The target was a DUF4318 domain-containing protein from Clostridium.

Target sequence: MARKCFFIDLDDMPKTDEDICLEVERYCGKNNLPFNFVKKTSPVIAKIKDNNYEITKKYENGRFLNRWILSCKAVN

Starting nanobody, numbered sequentially along the chain rather than by an antibody scheme: QVQLVESGGGSVQPGESLRLSCQASGRISSLDDMAWYRQAPGKQRELVARIDSGGRTDYGDSAWGRFTISRDNTRNTVYLQMTSLNVEDTAVYYCNGIRIDRSTFGVFDEYWGRGTQVTVSS

Backbone model:
Amino acid sequence: MARKCFFIDLDDMPKTDEDICLEVERYCGKNNLPFNFVKKTSPVIAKIKDNNYEITKKYENGRFLNRWILSCKAVN
Amino acid sequence: QVQLVESGGGSVQPGESLRLSCQASGRISSLDDMAWYRQAPGKQRELVARIDSGGRTDYGDSAWGRFTISRDNTRNTVYLQMTSLNVEDTAVYYCNGIRIDRSTFGVFDEYWGRGTQVTVSS
């Protein structure tokens, strides 16, 4: 089944739920995306434009992709 | 609707080889990226290998040098050739695909298969 997703690239590992929320705010501000937090503790949920997204930190470990990201996956 | 179906899993002995296949079917003729992930009991799901529509590849640390991902766009099929298997490779292997939605701010549709079990034991 398909699931709407996007990633937010991070410079460093987010240590707290507040760090995650701050990174979401920065991303949405930079991209002019309207947003509102539905839940600010794990799992963080934000409404971004038309969808609610469950936001979790992930480490992508590949030869060309060694980085922390926020994985933002739509929830209904 | 796209469906991803894995095959080729099974039980093998250490040092042996195994080839996994994943076929995408349904309305979409191709996906932008396809990948293999795996999850062993008690561990987080991890990237094994990824390949884009142009054939560019990337590998997870555990797969580097032993596994090869390849893609047949005419069959909408991705393969994972695994060699020099060891016990730590025991996991459920998942096929993953994405289709980028160019009409949004970088949102993509993500598809997962149900997984295929690979067991390496002597």

Every structure and binding effect described here was a computational prediction, not a measurement.

The first variant, carrying valine in place of Gly106 and lysine in place of Glu110 in the binder's CDR3 loop, was predicted to fall far short of the starting baseline. It could not be placed reliably on the target. Gly106 had only grazed the target, but Glu110 had formed a backbone hydrogen bond with target Arg3 and a salt bridge with target Lys73. Reversing that charge probably introduced repulsion, although valine may also have contributed.

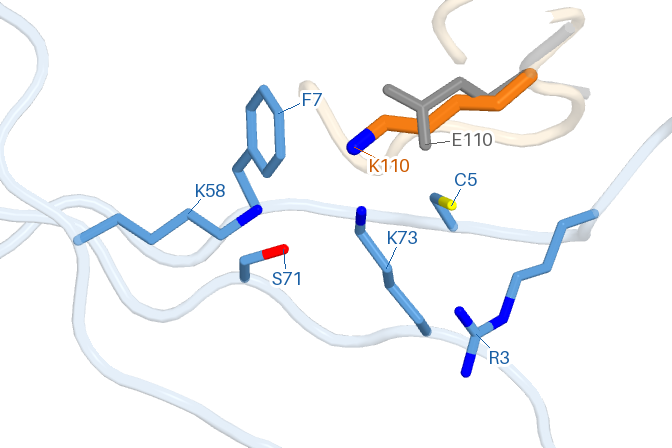
Lysine in place of Glu110, laid onto the earlier pose near target Arg3, Cys5 and Lys73, with the old side chain gray, the new one orange and target residues blue. In every panel, a dashed line is a polar contact in that particular model; a bond that most other predictions lack is treated as absent in the text.

With asparagine in place of Gly106 and tryptophan in place of Val107, predicted affinity turned out far higher. Asn106 packed against target Phe7 and hydrogen-bonded to its backbone and to target Tyr27. Val107 had rested on target Lys4 and Phe6, whereas Trp107 lay against Phe6 and Tyr53 and also hydrogen-bonded to Tyr27. Both new side chains could plausibly satisfy polar groups within this aromatic patch. The pose shifted, costing binder Asp58 some contacts around target Gly62 to Phe64. Both swaps entered the baseline.

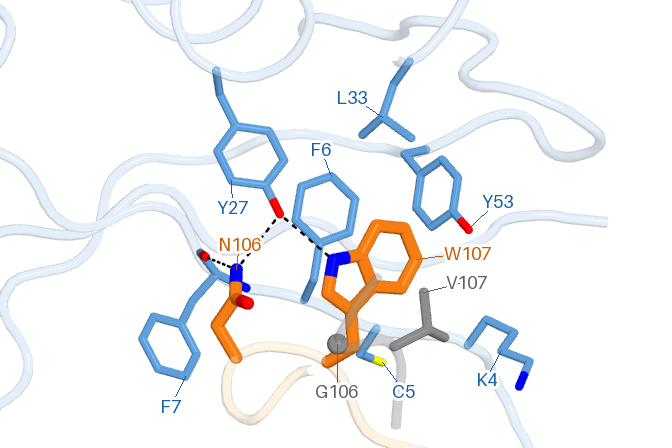
Asparagine in place of Gly106 and tryptophan in place of Val107, with target Phe6, Phe7, Tyr27 and Tyr53.

For arginine in place of Trp107 together with lysine in place of Glu110, computed binding went down sharply. No dependable pose emerged. The pair removed an aromatic ring and put positive charge near basic target residues, and either could have been responsible.

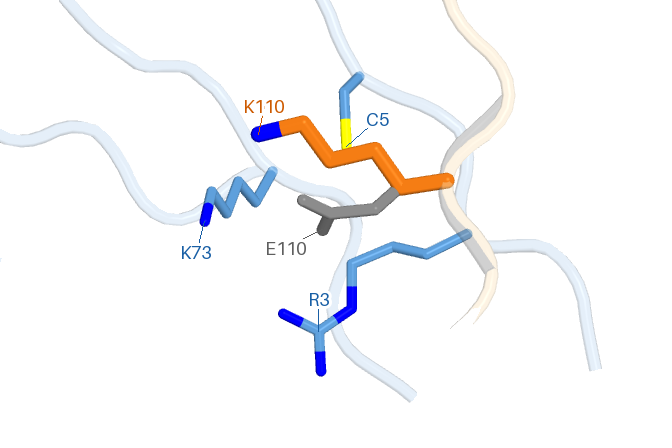
Lysine in place of Glu110, laid onto the earlier pose beside target Arg3, Cys5 and Lys73.

Phenylalanine in place of Thr57 in CDR2, combined with glutamine in place of Asn106, greatly decreased the binder's predicted affinity. The modelled complex was uncertain. Thr57 had merely brushed target Arg63. Glutamine kept asparagine's amide on a longer arm that may have overshot target Phe7 and Tyr27, though the bulky phenylalanine was also a possible cause.

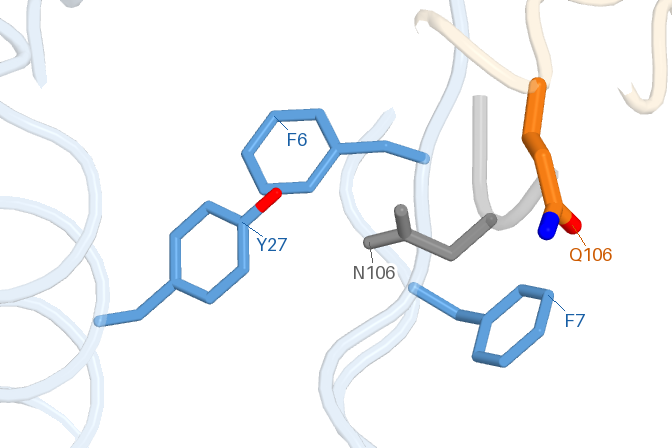
Glutamine in place of Asn106, laid onto the earlier pose beside target Phe6, Phe7 and Tyr27.

A variant carrying tryptophan in place of Arg56 and tyrosine in place of Phe108 outperformed the baseline in predicted binding. In CDR2, Arg56 had hardly reached target Phe64, while Trp56 packed against target Arg63, a natural partner for an aromatic ring. Tyr108 kept phenylalanine's backbone hydrogen bond to target Cys5 and its packing on Cys5 and Phe6, so the contacts showed no role for the added hydroxyl. Binder Glu110 lost its packing on Cys5. Both swaps were carried forward.

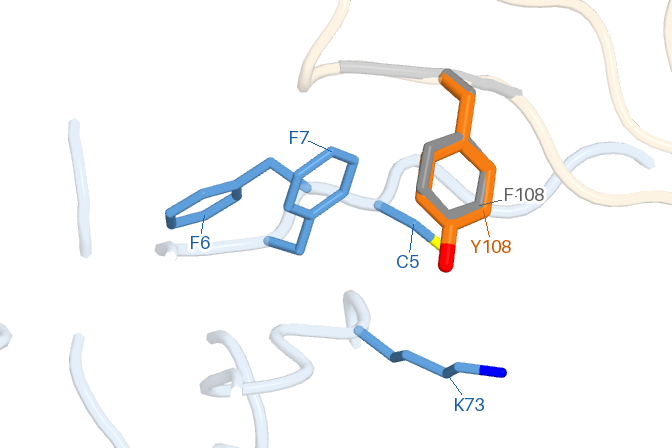
Tyrosine in place of Phe108, with target Cys5, Phe6, Phe7 and Lys73.

Predicted affinity with lysine in place of Arg50 in CDR2 came out higher. Arginine had only skimmed target Glu60 and Asn61. Lysine formed a salt bridge with Glu60 and a hydrogen bond to the backbone of Asn61, and binder Trp56 gained packing on target Gly62. The charge was unchanged, so the smaller group presumably fitted this loop better. Lys50 joined the baseline.

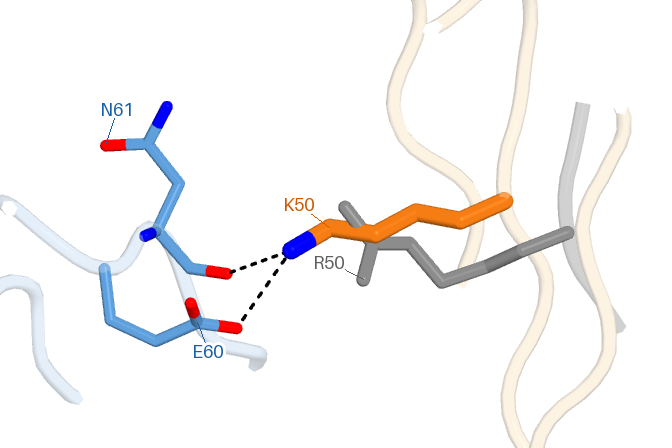
Lysine in place of Arg50, with target Glu60 and Asn61.

For glycine in place of Asp52 in CDR2, modelled binding dropped steeply. Aspartate had formed a salt bridge with target Arg63, whereas glycine made no lasting contact. Binder Lys50 also lost its hydrogen bond to target Asn61, suggesting that Asp52 helped hold the two loops in register.

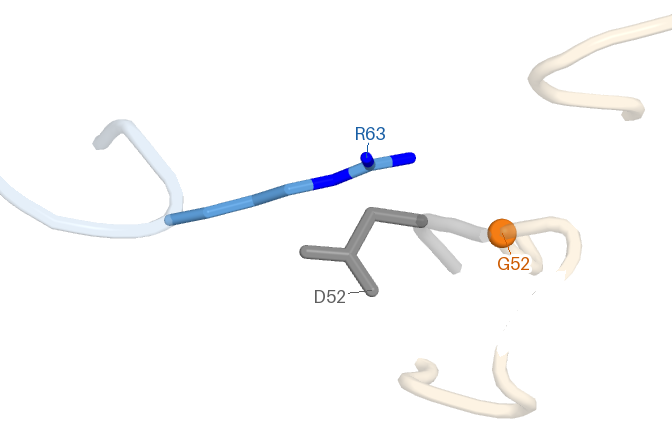
Glycine in place of Asp52, with target Arg63.

Glycine in place of Asn106, with isoleucine in place of Asp109, greatly decreased computed affinity. Gly106 kept the backbone hydrogen bond with target Phe7 but lost asparagine's other contacts there and with target Tyr27. Ile109 gave up a salt bridge with target Lys4 and scarcely met target Ala2 and Arg3. Binder Trp112 gained a backbone hydrogen bond with target Met1, but Lys50 and Trp56 lost contacts along target Glu60 to Gly62, as though changes in CDR3 had unsettled CDR2.

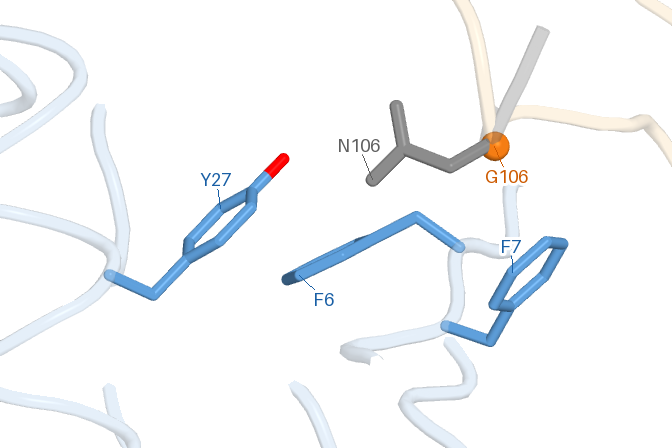
Glycine in place of Asn106, with target Phe6, Phe7 and Tyr27.

The variant with tyrosine in place of Trp56 underperformed the baseline in predicted binding. Tyrosine still packed on target Arg63 but no longer on Gly62, probably because its smaller ring covered less of the loop.

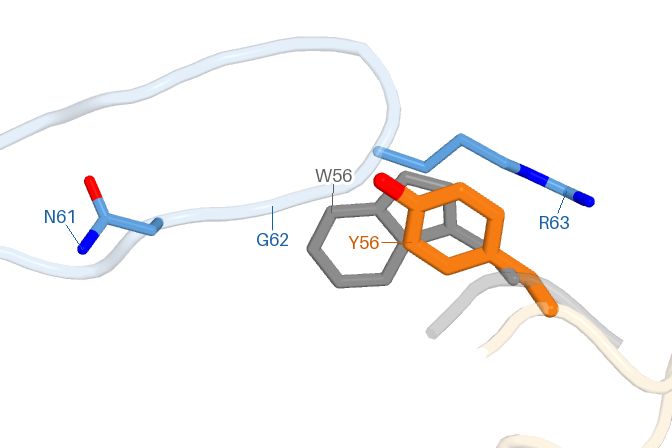
Tyrosine in place of Trp56, with target Asn61, Gly62 and Arg63.

With aspartate in place of Trp56 and valine in place of Tyr108, expected affinity was far lower. The binder found no convincing position. The swaps removed the rings covering target Gly62 and Arg63 in one region and target Cys5 to Phe7 in the other, and their effects could not be separated.

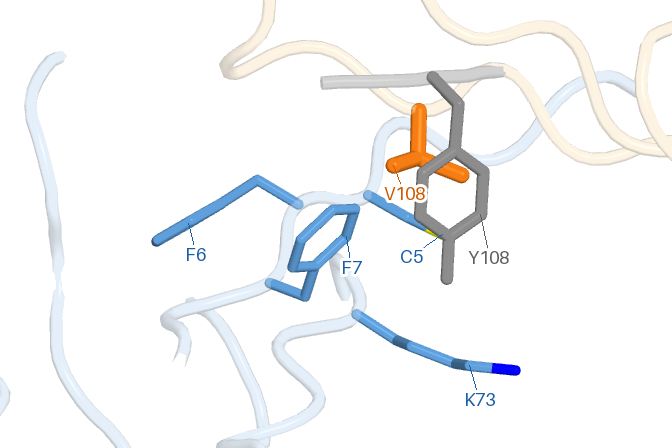
Valine in place of Tyr108, laid onto the earlier pose near target Cys5, Phe6 and Phe7.

For serine in place of Asp109, predicted binding went down. The salt bridge with target Lys4 disappeared, and serine only grazed target Ala2 and Arg3. A neutral polar group was apparently no substitute for the negative charge.

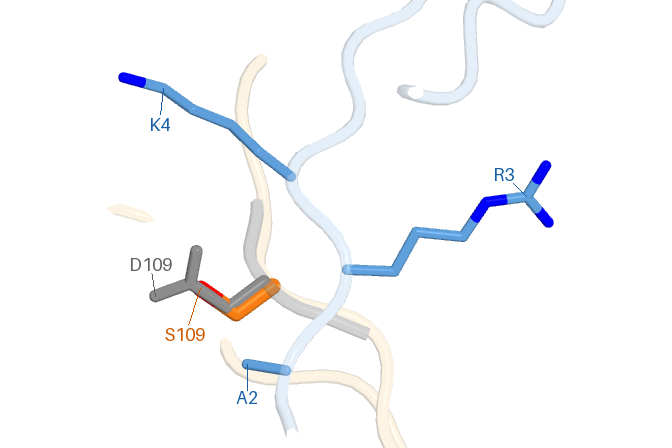
Serine in place of Asp109, with target Ala2, Arg3 and Lys4.

Leucine in place of Asn106, paired with aspartate in place of Trp107, cut modelled affinity severely. The pose was too uncertain to interpret. Leucine lacked the amide suited to target Phe7's backbone and Tyr27, while aspartate put a short, charged group where a ring had covered target Phe6 and Tyr53. Either mismatch could have mattered.

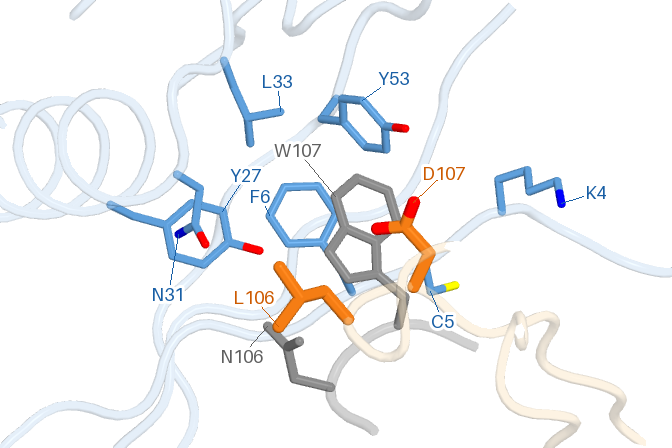
Leucine in place of Asn106 and aspartate in place of Trp107, with target Phe6, Tyr27 and Tyr53.

A variant carrying phenylalanine in place of both Asn106 and Glu110 was predicted to bind far more weakly than the baseline. It yielded no trustworthy complex. The rings could reproduce neither asparagine's side-chain hydrogen bonds nor the salt bridges that Glu110 made in this baseline with target Arg3 and Lys73, so added bulk seemed a poor trade for polar pairing.

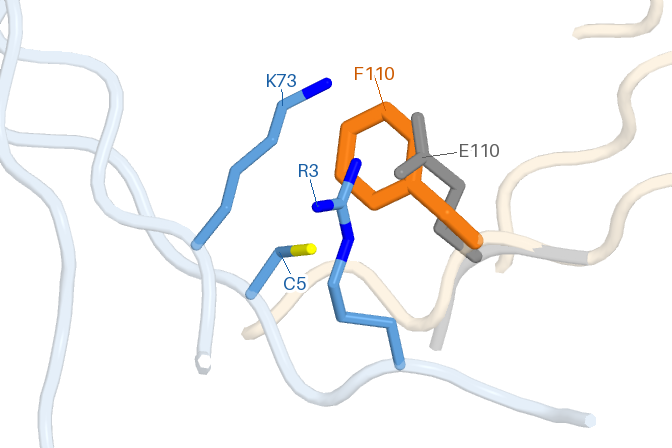
Phenylalanine in place of Glu110, laid onto the earlier pose beside target Arg3, Cys5 and Lys73.

Computed affinity with leucine in place of Tyr108 and valine in place of Tyr111 turned out much lower. No binding mode could be assigned with confidence. Tyr108 had lain along target Cys5 to Phe7 and Tyr111 against target Ala2, and the smaller side chains may have left that stretch poorly covered.

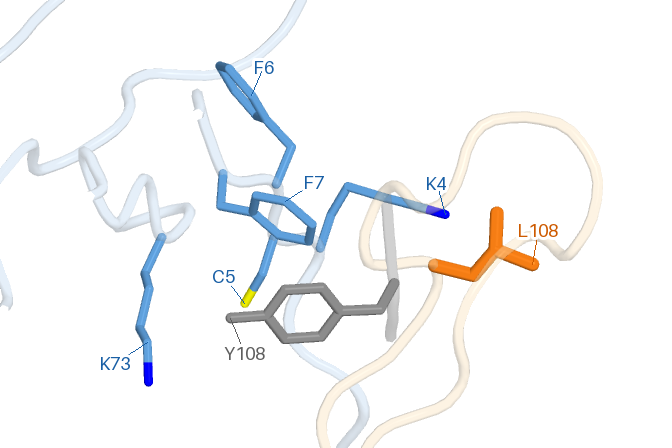
Leucine in place of Tyr108, laid onto the earlier pose near target Cys5, Phe6 and Phe7.

For serine in place of Trp56 with leucine in place of Tyr108, predicted binding fell sharply. The placement was again unreliable. Serine was probably too small to cover target Gly62 and Arg63. The recurrence of Leu108 suggested a need for a ring beside target Phe6 and Phe7, but that swap was never tested alone.

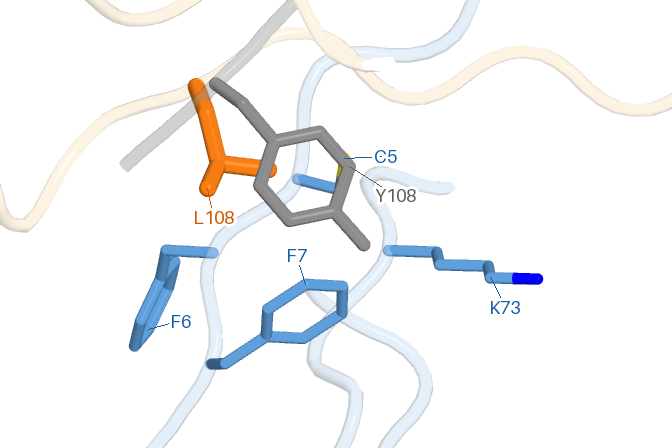
Leucine in place of Tyr108, with target Cys5, Phe6 and Phe7.

Arginine in place of Trp56, a return to the starting residue, decreased predicted affinity. It packed on target Arg63 but missed Gly62, while contact with target Lys4 passed from binder Trp107 to Asp109, which gained packing there. This isolated a benefit from Trp56, plausibly its broader coverage of the loop.

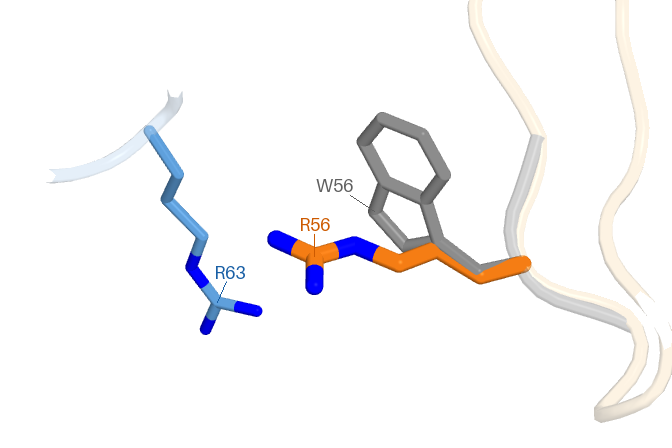
Arginine in place of Trp56 near target Arg63, with the old binder laid onto the new pose.

The variant with glutamate in place of Trp107 trailed the baseline in modelled binding. Glutamate still packed on target Phe6 but lost the packing on Lys4 and Tyr53 and the hydrogen bond to Tyr27. New packing by binder Trp56 on target Asn61 and by Asp109 on target Lys4 did not compensate, suggesting that the large ring mattered.

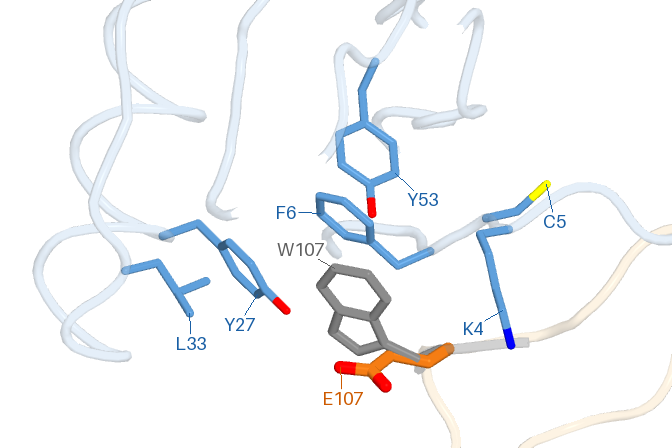
Glutamate in place of Trp107, with target Lys4, Phe6, Tyr27 and Tyr53.

With isoleucine in place of Trp56 and leucine in place of Asp109, predicted affinity came out lower. Ile56 made no persistent contact, and Leu109 replaced the salt bridge to target Lys4 with packing on Ala2 and Lys4. Binder Lys50 lost its hydrogen bond to target Asn61, and Asp52 its salt bridge to target Arg63. The contacts did not explain why this cost less than glycine at position 52 had.

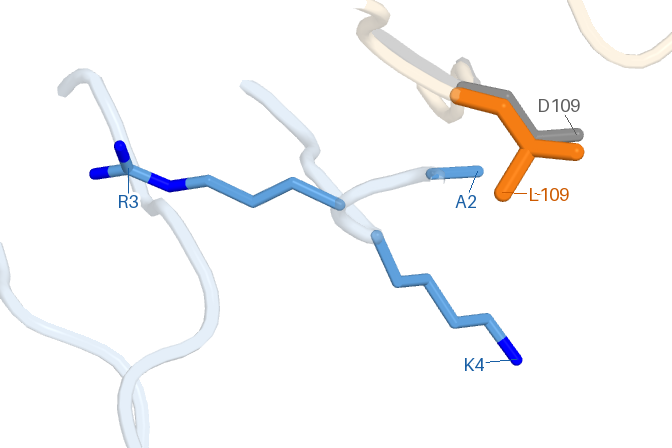
Leucine in place of Asp109, with target Ala2, Arg3 and Lys4.

For aspartate in place of Trp56 with methionine in place of Trp107, computed binding went down steeply. Asp56 held no steady contact, even with the oppositely charged target Arg63, and Met107 retained only the packing on target Phe6. Binder Lys50 lost its bonds to target Glu60 and Asn61, and Asn106 its bond to target Tyr27. The two tryptophans may therefore have supported neighbouring polar contacts as well as their own.

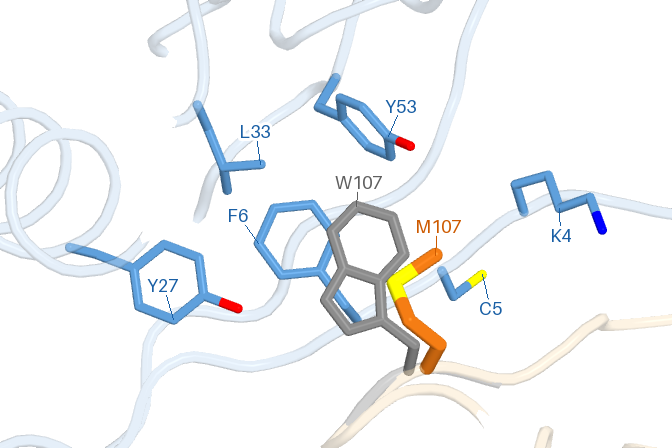
Methionine in place of Trp107, with target Lys4, Phe6, Tyr27 and Tyr53.

The best design overall was the baseline carrying Lys50, Trp56, Asn106, Trp107 and Tyr108. It had a confidently modelled interface and was predicted to bind far better than the starting nanobody.

Final sequence: QVQLVESGGGSVQPGESLRLSCQASGRISSLDDMAWYRQAPGKQRELVAKIDSGGWTDYGDSAWGRFTISRDNTRNTVYLQMTSLNVEDTAVYYCNGIRIDRSTFNWYDEYWGRGTQVTVSS

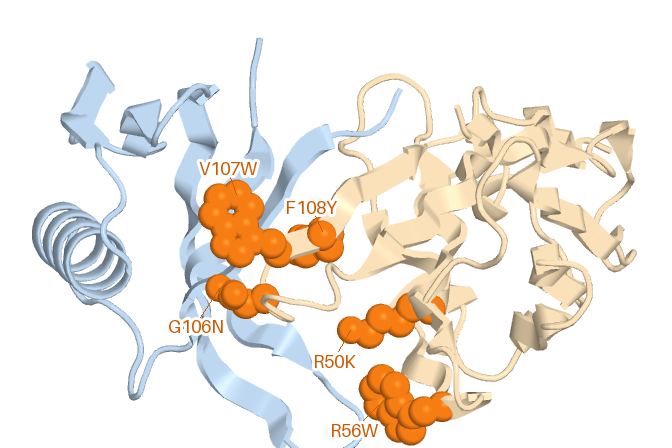
The whole final complex, with the target pale blue, the binder pale orange and side chains that differ from the start as orange spheres.

The predictions favored a binder that held this target in two places. In CDR3, backbone hydrogen bonds ran from positions 106, 108 and 110 to target Phe7, Cys5 and Arg3. The preferred side chains were a short amide at 106 and tryptophan at 107, both reaching target Tyr27, an aromatic ring at 108, and acids at 109 and 110 facing target Lys4, Arg3 and Lys73. Tyr111 covered target Ala2. The evidence for 106, 108, 110 and 111 came only from paired swaps and was less certain.

In CDR2, the predictions favored lysine at 50 for target Glu60 and Asn61, aspartate at 52 for target Arg63, and tryptophan at 56 across target Gly62 and Arg63. They argued against shrinking the aromatic side chains, removing or reversing the acidic charges, and replacing Asn106 with anything longer, more hydrophobic or lacking a side chain.